User: My starting design is a 92-residue minibinder against a heme-binding protein from Actinomycetota.

Target: MENVVRVQHHVTYEAAAESLAAGIAKARELGVRAGIVVVDSFGEIVAAAKLDGANPKAWRGGLGKALFASGLGVPTEDFIEKRLKSDDVLYRALSSNPDTFIVPGGFPLRYDGKPVGGVGVSGGHYTDDSKVAKAVADRYAELVAEAGGG

Binder: SPGNGGFDFDRLDLTRETVERARRLVREGRLDLPAFAVAFADRAIERASGNKKLKEEVPFEAVIAQQFALDDDFSDQALDSLEAVADLLDES

This is the structural model for those sequences.
Amino acid sequence: MENVVRVQHHVTYEAAAESLAAGIAKARELGVRAGIVVVDSFGEIVAAAKLDGANPKAWRGGLGKALFASGLGVPTEDFIEKRLKSDDVLYRALSSNPDTFIVPGGFPLRYDGKPVGGVGVSGGHYTDDSKVAKAVADRYAELVAEAGGG
Amino acid sequence: SPGNGGFDFDRLDLTRETVERARRLVREGRLDLPAFAVAFADRAIERASGNKKLKEEVPFEAVIAQQFALDDDFSDQALDSLEAVADLLDES
Repeated sequence: MENVVRVQHHVTYEAAAESLAAGIAKARELGVRAGIVVVDSFGEIVAAAKLDGANPKAWRGGLGKALFASGLGVPTEDFIEKRLKSDDVLYRALSSNPDTFIVPGGFPLRYDGKPVGGVGVSGGHYTDDSKVAKAVADRYAELVAEAGGG
Repeated sequence: SPGNGGFDFDRLDLTRETVERARRLVREGRLDLPAFAVAFADRAIERASGNKKLKEEVPFEAVIAQQFALDDDFSDQALDSLEAVADLLDES
């Protein structure tokens, strides 16, 4: 047995913080008082913000969405739309499972097509939360492209 | 344990009025919101199954309602999503 370990990449603090700033700007544009959480591939918080006036527990919702999106490598809303709608057994197993949080507002952060973390947003309506989370993920994608990665 | 709040979960009216009554009962601690959300969602999905547009939209919102219902901190969001389901059914 030659390969007993593998390499796992994680979003850096600097990239997470810059990406988070884009999410904060988007939340302010939309008038959304949100908690925004960025996790790495271990599911550890790398950067987070709770905007003034956001529900005190918005970061809990943000964390849950970030963990799900990072873990499965898909946006939370896409998982509902593309997997649960088409699989009745999975729908019944997951829609009422307290150990998953698949409400829209979660996006993976990707490097070279693979998840290296995730972002989750809670505190607004879930459609606005999703737009804020996408702004974070889009900013990260720009940073990856600028670094010549991908 | 809060129970069924006087609802017959097998015969729920899928209306805003039902959700408004459920909201009051949740505030009073007299309704098991996770169980109510499952019952409401199941009946809504069944009713939507004969309508091509609703068959797409109702299950999406029903998942959201059930997910929020699992955490007491999101009870209002769960009920808001159940209202959205009721509104979709009323528009058809």

How does it sit?

Advisor: All structures and binding effects here are computed, not measured. The binder's third helix lays F60, V63 and I64 across a patch formed by the target's I80, L84, Y91, I102, P104 and Y126, while its Q67 hydrogen-bonds to target backbone. Around the edges, binder D42, E56, D71 and D73 form salt bridges with target R92, K85, R60 and K57.

User: Do S to G at position 1, F to W at 60 and S to A at 75 help or hurt?

Advisor: They hurt predicted binding badly. Binder F60 rests against target I80, P104 and Y126, while S1 and S75 make no lasting contact. The candidate cannot be placed reliably, so its new contacts are unknown.

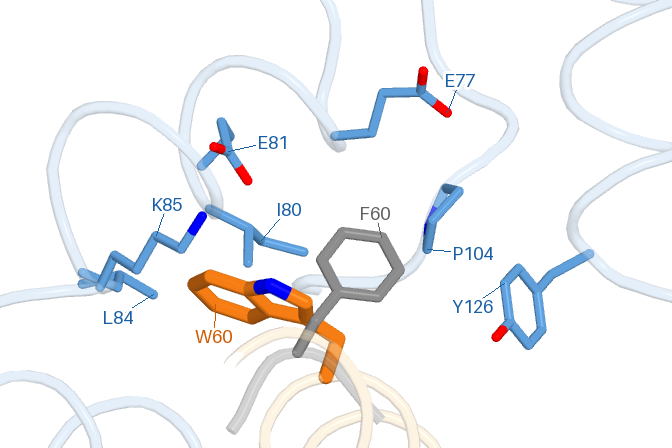
F to W at position 60 near target I80, P104 and Y126, with the old side chain gray, the new orange and the target blue. Here and below, any dashes link polar atoms that lie close in one sampled model; the text counts only contacts that most of the models share.

User: I can only afford improvements. Does F to W at position 60 qualify alone?

Advisor: It doesn't; predicted binding drops sharply, again without a dependable pose. Tryptophan's larger ring may not fit where phenylalanine does.

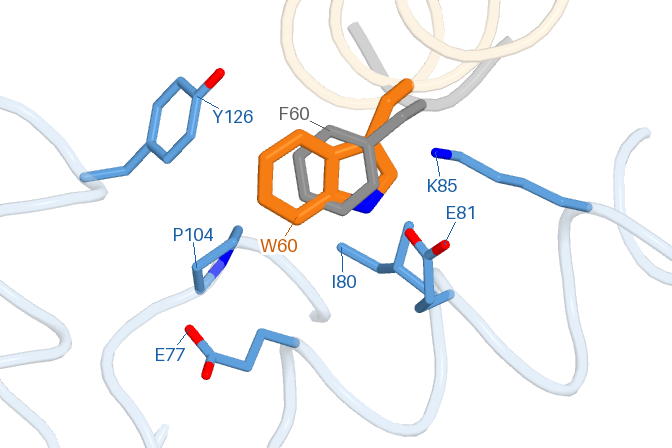
F to W at position 60 beside target E77, I80 and Y126.

User: How does S to P at position 1 with F to W at 60 compare with the current lead?

Advisor: It is predicted to bind far more weakly. No clear pose emerges, and the tryptophan alone could account for that.

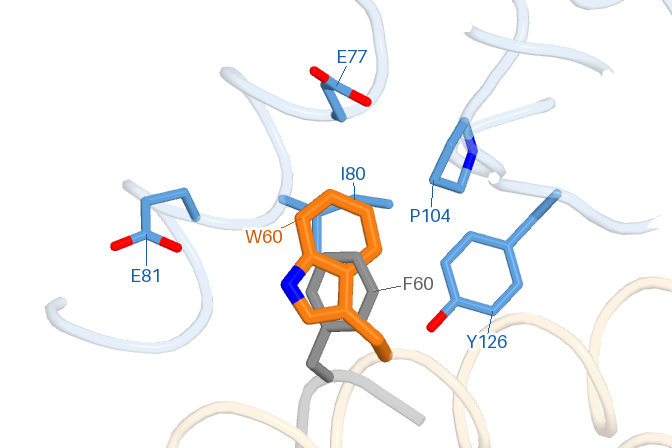
F to W at position 60 near target I80, E81 and P104.

User: Is F to W at position 60 with A to E at 62 an improvement or a regression?

Advisor: A large predicted regression. Binder A62 only grazes target Y91. The pose is again uncertain, and any effect of the glutamate is masked by the tryptophan.

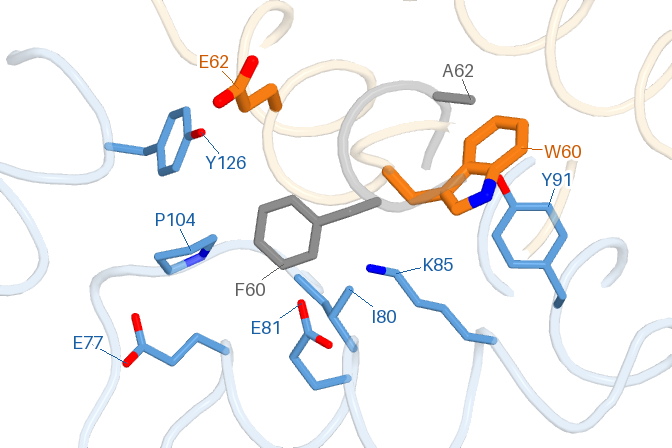
F to W at position 60 and A to E at 62, with target I80, Y91 and Y126.

User: Do A to Q at position 41 and D to N at 73 leave binding better or worse?

Advisor: Worse, in the prediction. Binder Q41 gains a hydrogen bond to target Y91, but N73 trades salt bridges with target K57 and R60 for a hydrogen bond to K57. The lost charge may outweigh the gain, though neither mutation is isolated.

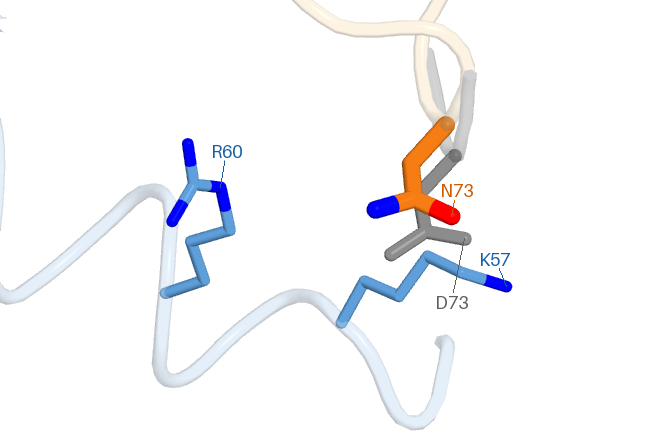
D to N at position 73 beside target K57 and R60.

User: Does Q to M at position 67 help or hurt?

Advisor: It hurts greatly in the model, leaving no trustworthy pose. Binder Q67 hydrogen-bonds to the backbone of target L94, S95 and I102. Methionine has similar reach but no amide, so it probably leaves those groups unpartnered.

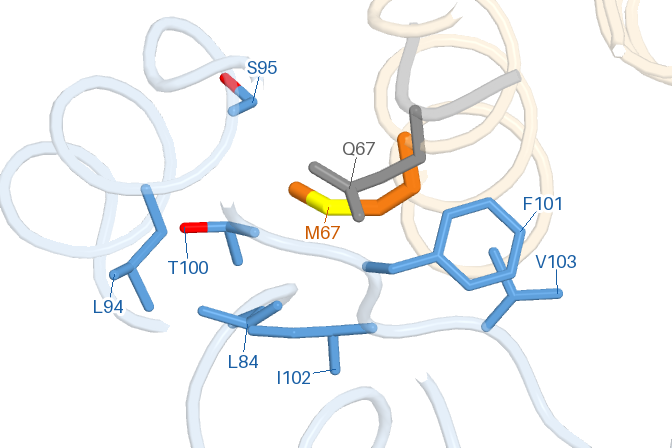
Q to M at position 67 among target L94, S95 and I102.

User: Does F to M at position 60 with D to L at 71 qualify as an improvement?

Advisor: It doesn't; expected binding falls and the pose is unresolved. The binder gives up both an aromatic ring and its D71 salt bridge to target R60. Either could be responsible.

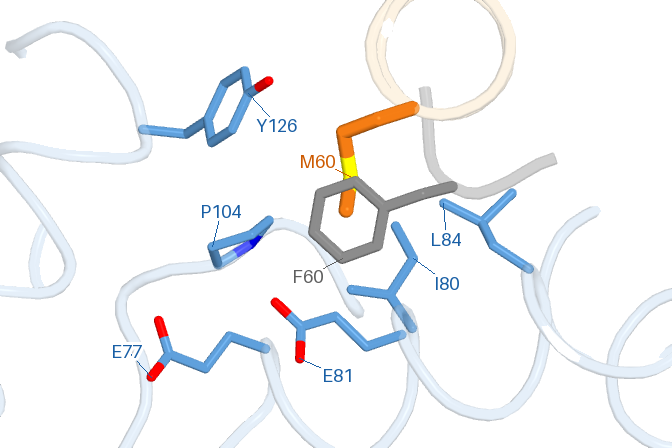
F to M at position 60 near target I80, P104 and Y126.

User: Describe binding with K to E at position 53, V to F at 63 and F to E at 68.

Advisor: It is predicted to be far tighter, making this the current lead. Binder F63 keeps valine's contacts with target I80, L84, Y91 and I102, reaches L94 and S95, and adds a backbone hydrogen bond to Y91. Binder P59 now meets that tyrosine too. E68 only brushes target F101 and V103, where F68 lay snugly, and position 53 stays off the interface. Fuller filling of the hydrophobic patch is a plausible cause, but the mutations come together.

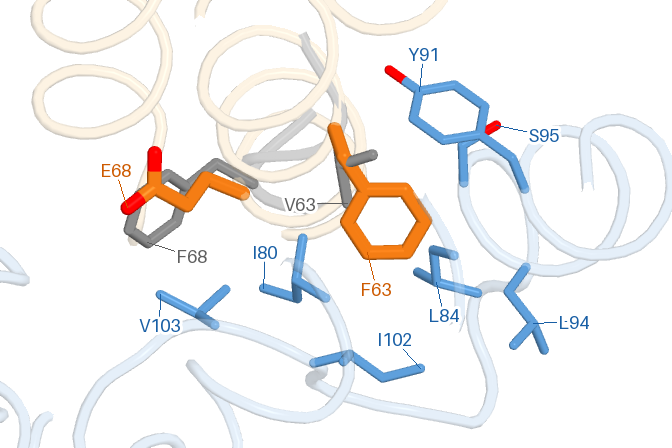
V to F at position 63 and F to E at 68, with target L84, Y91, I102 and V103.

User: Are S to A at position 75 and E to R at 91 an improvement or a regression?

Advisor: A predicted improvement, and both carry forward. Neither binder position holds a contact before or after, and binder E56 loses some packing with target K85, so the contacts don't explain the gain.

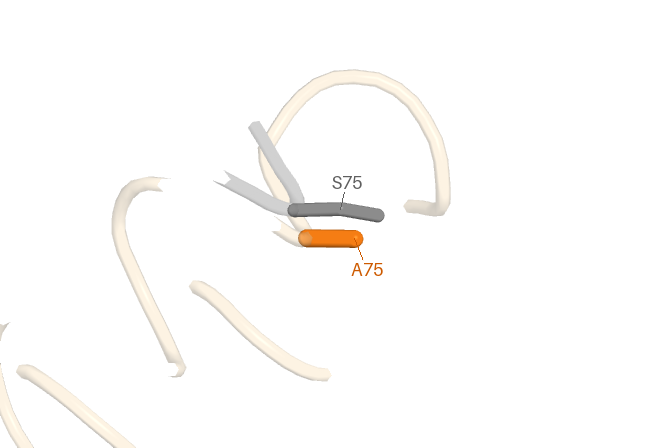
S to A at position 75, with no target residue close enough to draw.

User: Does Q to W at position 77 leave binding better or worse?

Advisor: Worse, as modelled. Binder Q77 hydrogen-bonds to target K57, whereas tryptophan leans against target G124 and H125. That packing apparently fails to replace the polar link.

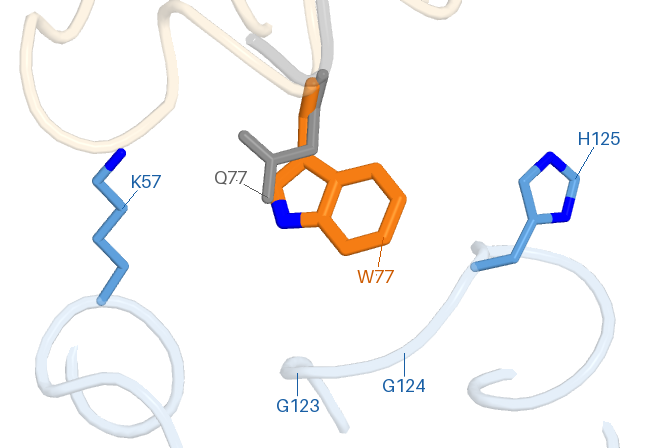
Q to W at position 77 near target K57, G124 and H125.

User: Do I to A at position 64, D to Q at 71 and D to E at 73 help or hurt?

Advisor: They hurt predicted binding severely. Shrinking binder I64 loses target V103 and P104, leaving only Y126. Both salt bridges to target R60 vanish, even though E73 stays acidic, suggesting that reach matters as well as charge. The blame cannot be divided among them.

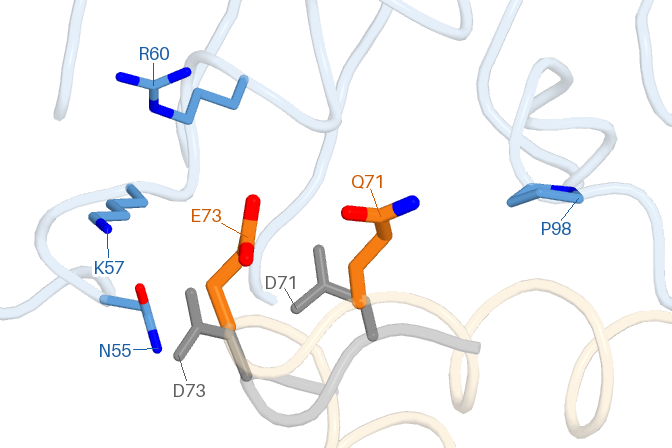
D to E at position 73 and D to Q at 71, with target K57, R60 and P98.

User: Does E to L at position 56 earn a place in my budget?

Advisor: It doesn't; computed binding plunges, with no reliable placement. Binder E56 forms a salt bridge with target K85, which uncharged leucine cannot do, and that likely explains the loss.

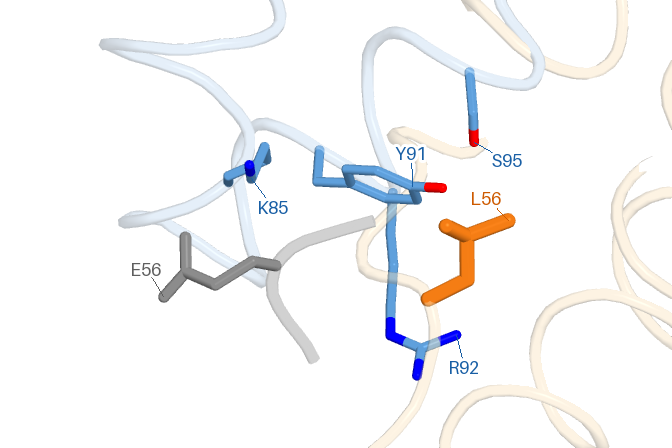
E to L at position 56, overlaid on the earlier pose near target K85.

User: How does A to N at position 62 with F to Y at 63 compare with the current lead?

Advisor: It is expected to bind much more weakly, and its pose is uncertain. Tyrosine could force a hydroxyl into the hydrophobic surroundings of binder F63, but the asparagine may also contribute.

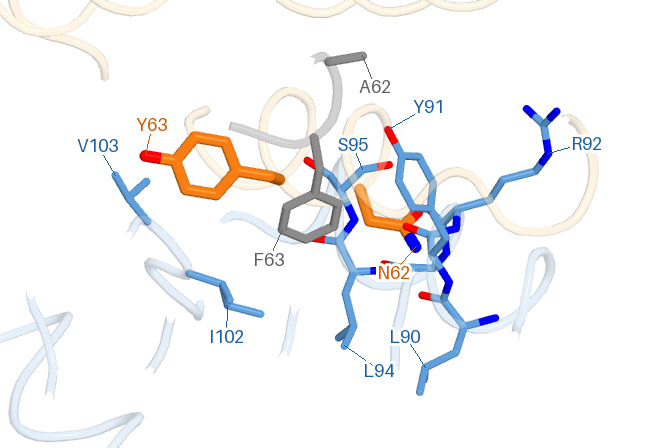
F to Y at position 63 and A to N at 62, overlaid on the earlier pose near target Y91, L94 and I102.

User: Is A to P at position 62 an improvement or a regression?

Advisor: A steep predicted regression, with no settled pose. Binder A62 hardly meets target Y91, so lost contact seems an unlikely cause. Proline probably distorts the main binding helix.

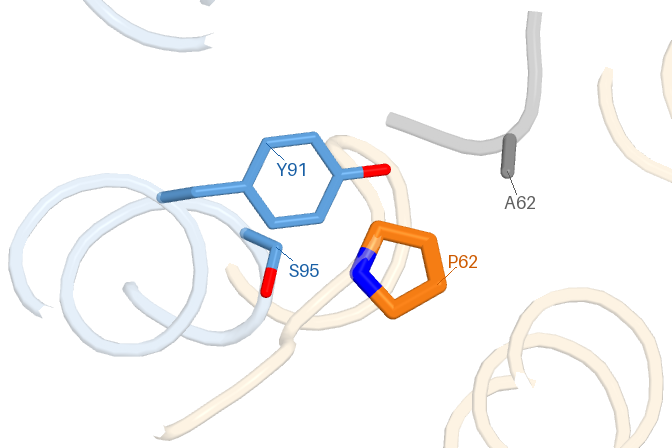
A to P at position 62, overlaid on the earlier pose beside target Y91 and S95.

User: Does P to M at position 59 leave binding better or worse?

Advisor: Better, by prediction, so it joins the current lead. Binder M59 keeps proline's packing and backbone hydrogen bond with target Y91 and extends to K85. Binder E56 also nestles against that lysine again, and Q67 gains a hydrogen bond to target F101's backbone. The longer, flexible side chain seems to fill space that proline cannot reach.

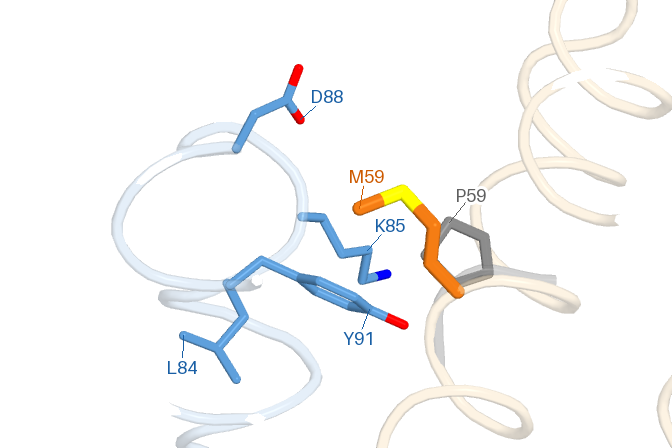
P to M at position 59 near target K85 and Y91.

User: Do E to N at position 56 and Q to E at 67 help or hurt?

Advisor: They hurt predicted binding heavily. Binder N56 still touches target K85, but without the salt bridge. E67 keeps hydrogen bonds to target T100 and I102 but loses those to the backbone of L94, S95, N97 and F101, plausibly because a carboxylate cannot donate to carbonyls. Both mutations remove something that seemed important earlier.

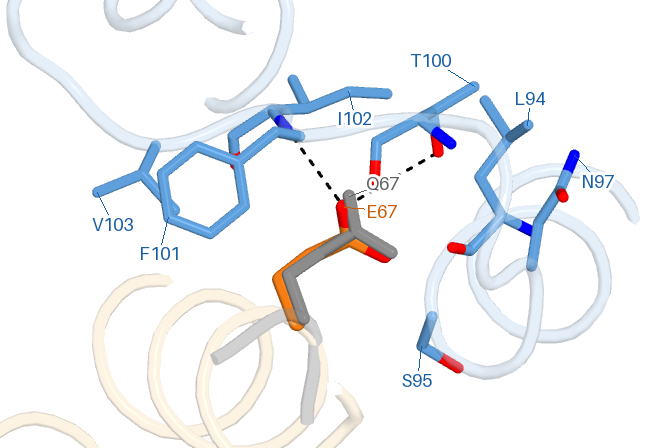
Q to E at position 67 among target L94, S95, T100 and I102.

User: Which design comes out best, and what does this target want?

Advisor: The best, predicted to bind far better than the start, carries K to E at position 53, P to M at 59, V to F at 63, F to E at 68, S to A at 75 and E to R at 91.

Final sequence: SPGNGGFDFDRLDLTRETVERARRLVREGRLDLPAFAVAFADRAIERASGNKELKEEVMFEAFIAQQEALDDDFADQALDSLEAVADLLDRS

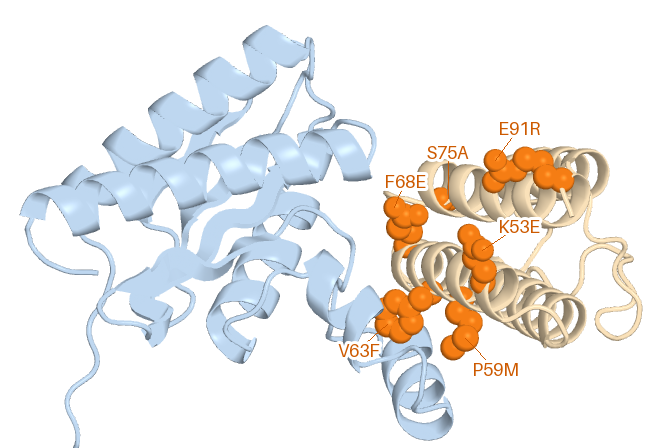
The final complex, with the target pale blue, the binder pale orange and changed side chains as orange spheres.

The predictions favor a hydrophobic helix face on the binder: methionine at 59 against target K85 and Y91, phenylalanines at 60 and 63 around target I80, and isoleucine at 64 by target P104. They favor glutamine at 67 to pair with target backbone, glutamate at 56 for target K85, aspartates at 71 and 73 for target R60, and glutamine over tryptophan at 77. Support for 63, 64, 71 and 73 comes only from combined mutations. They argue against tryptophan at 60, proline at 62, replacing the amide at 67, and neutralizing the acids that face the target's positive edges.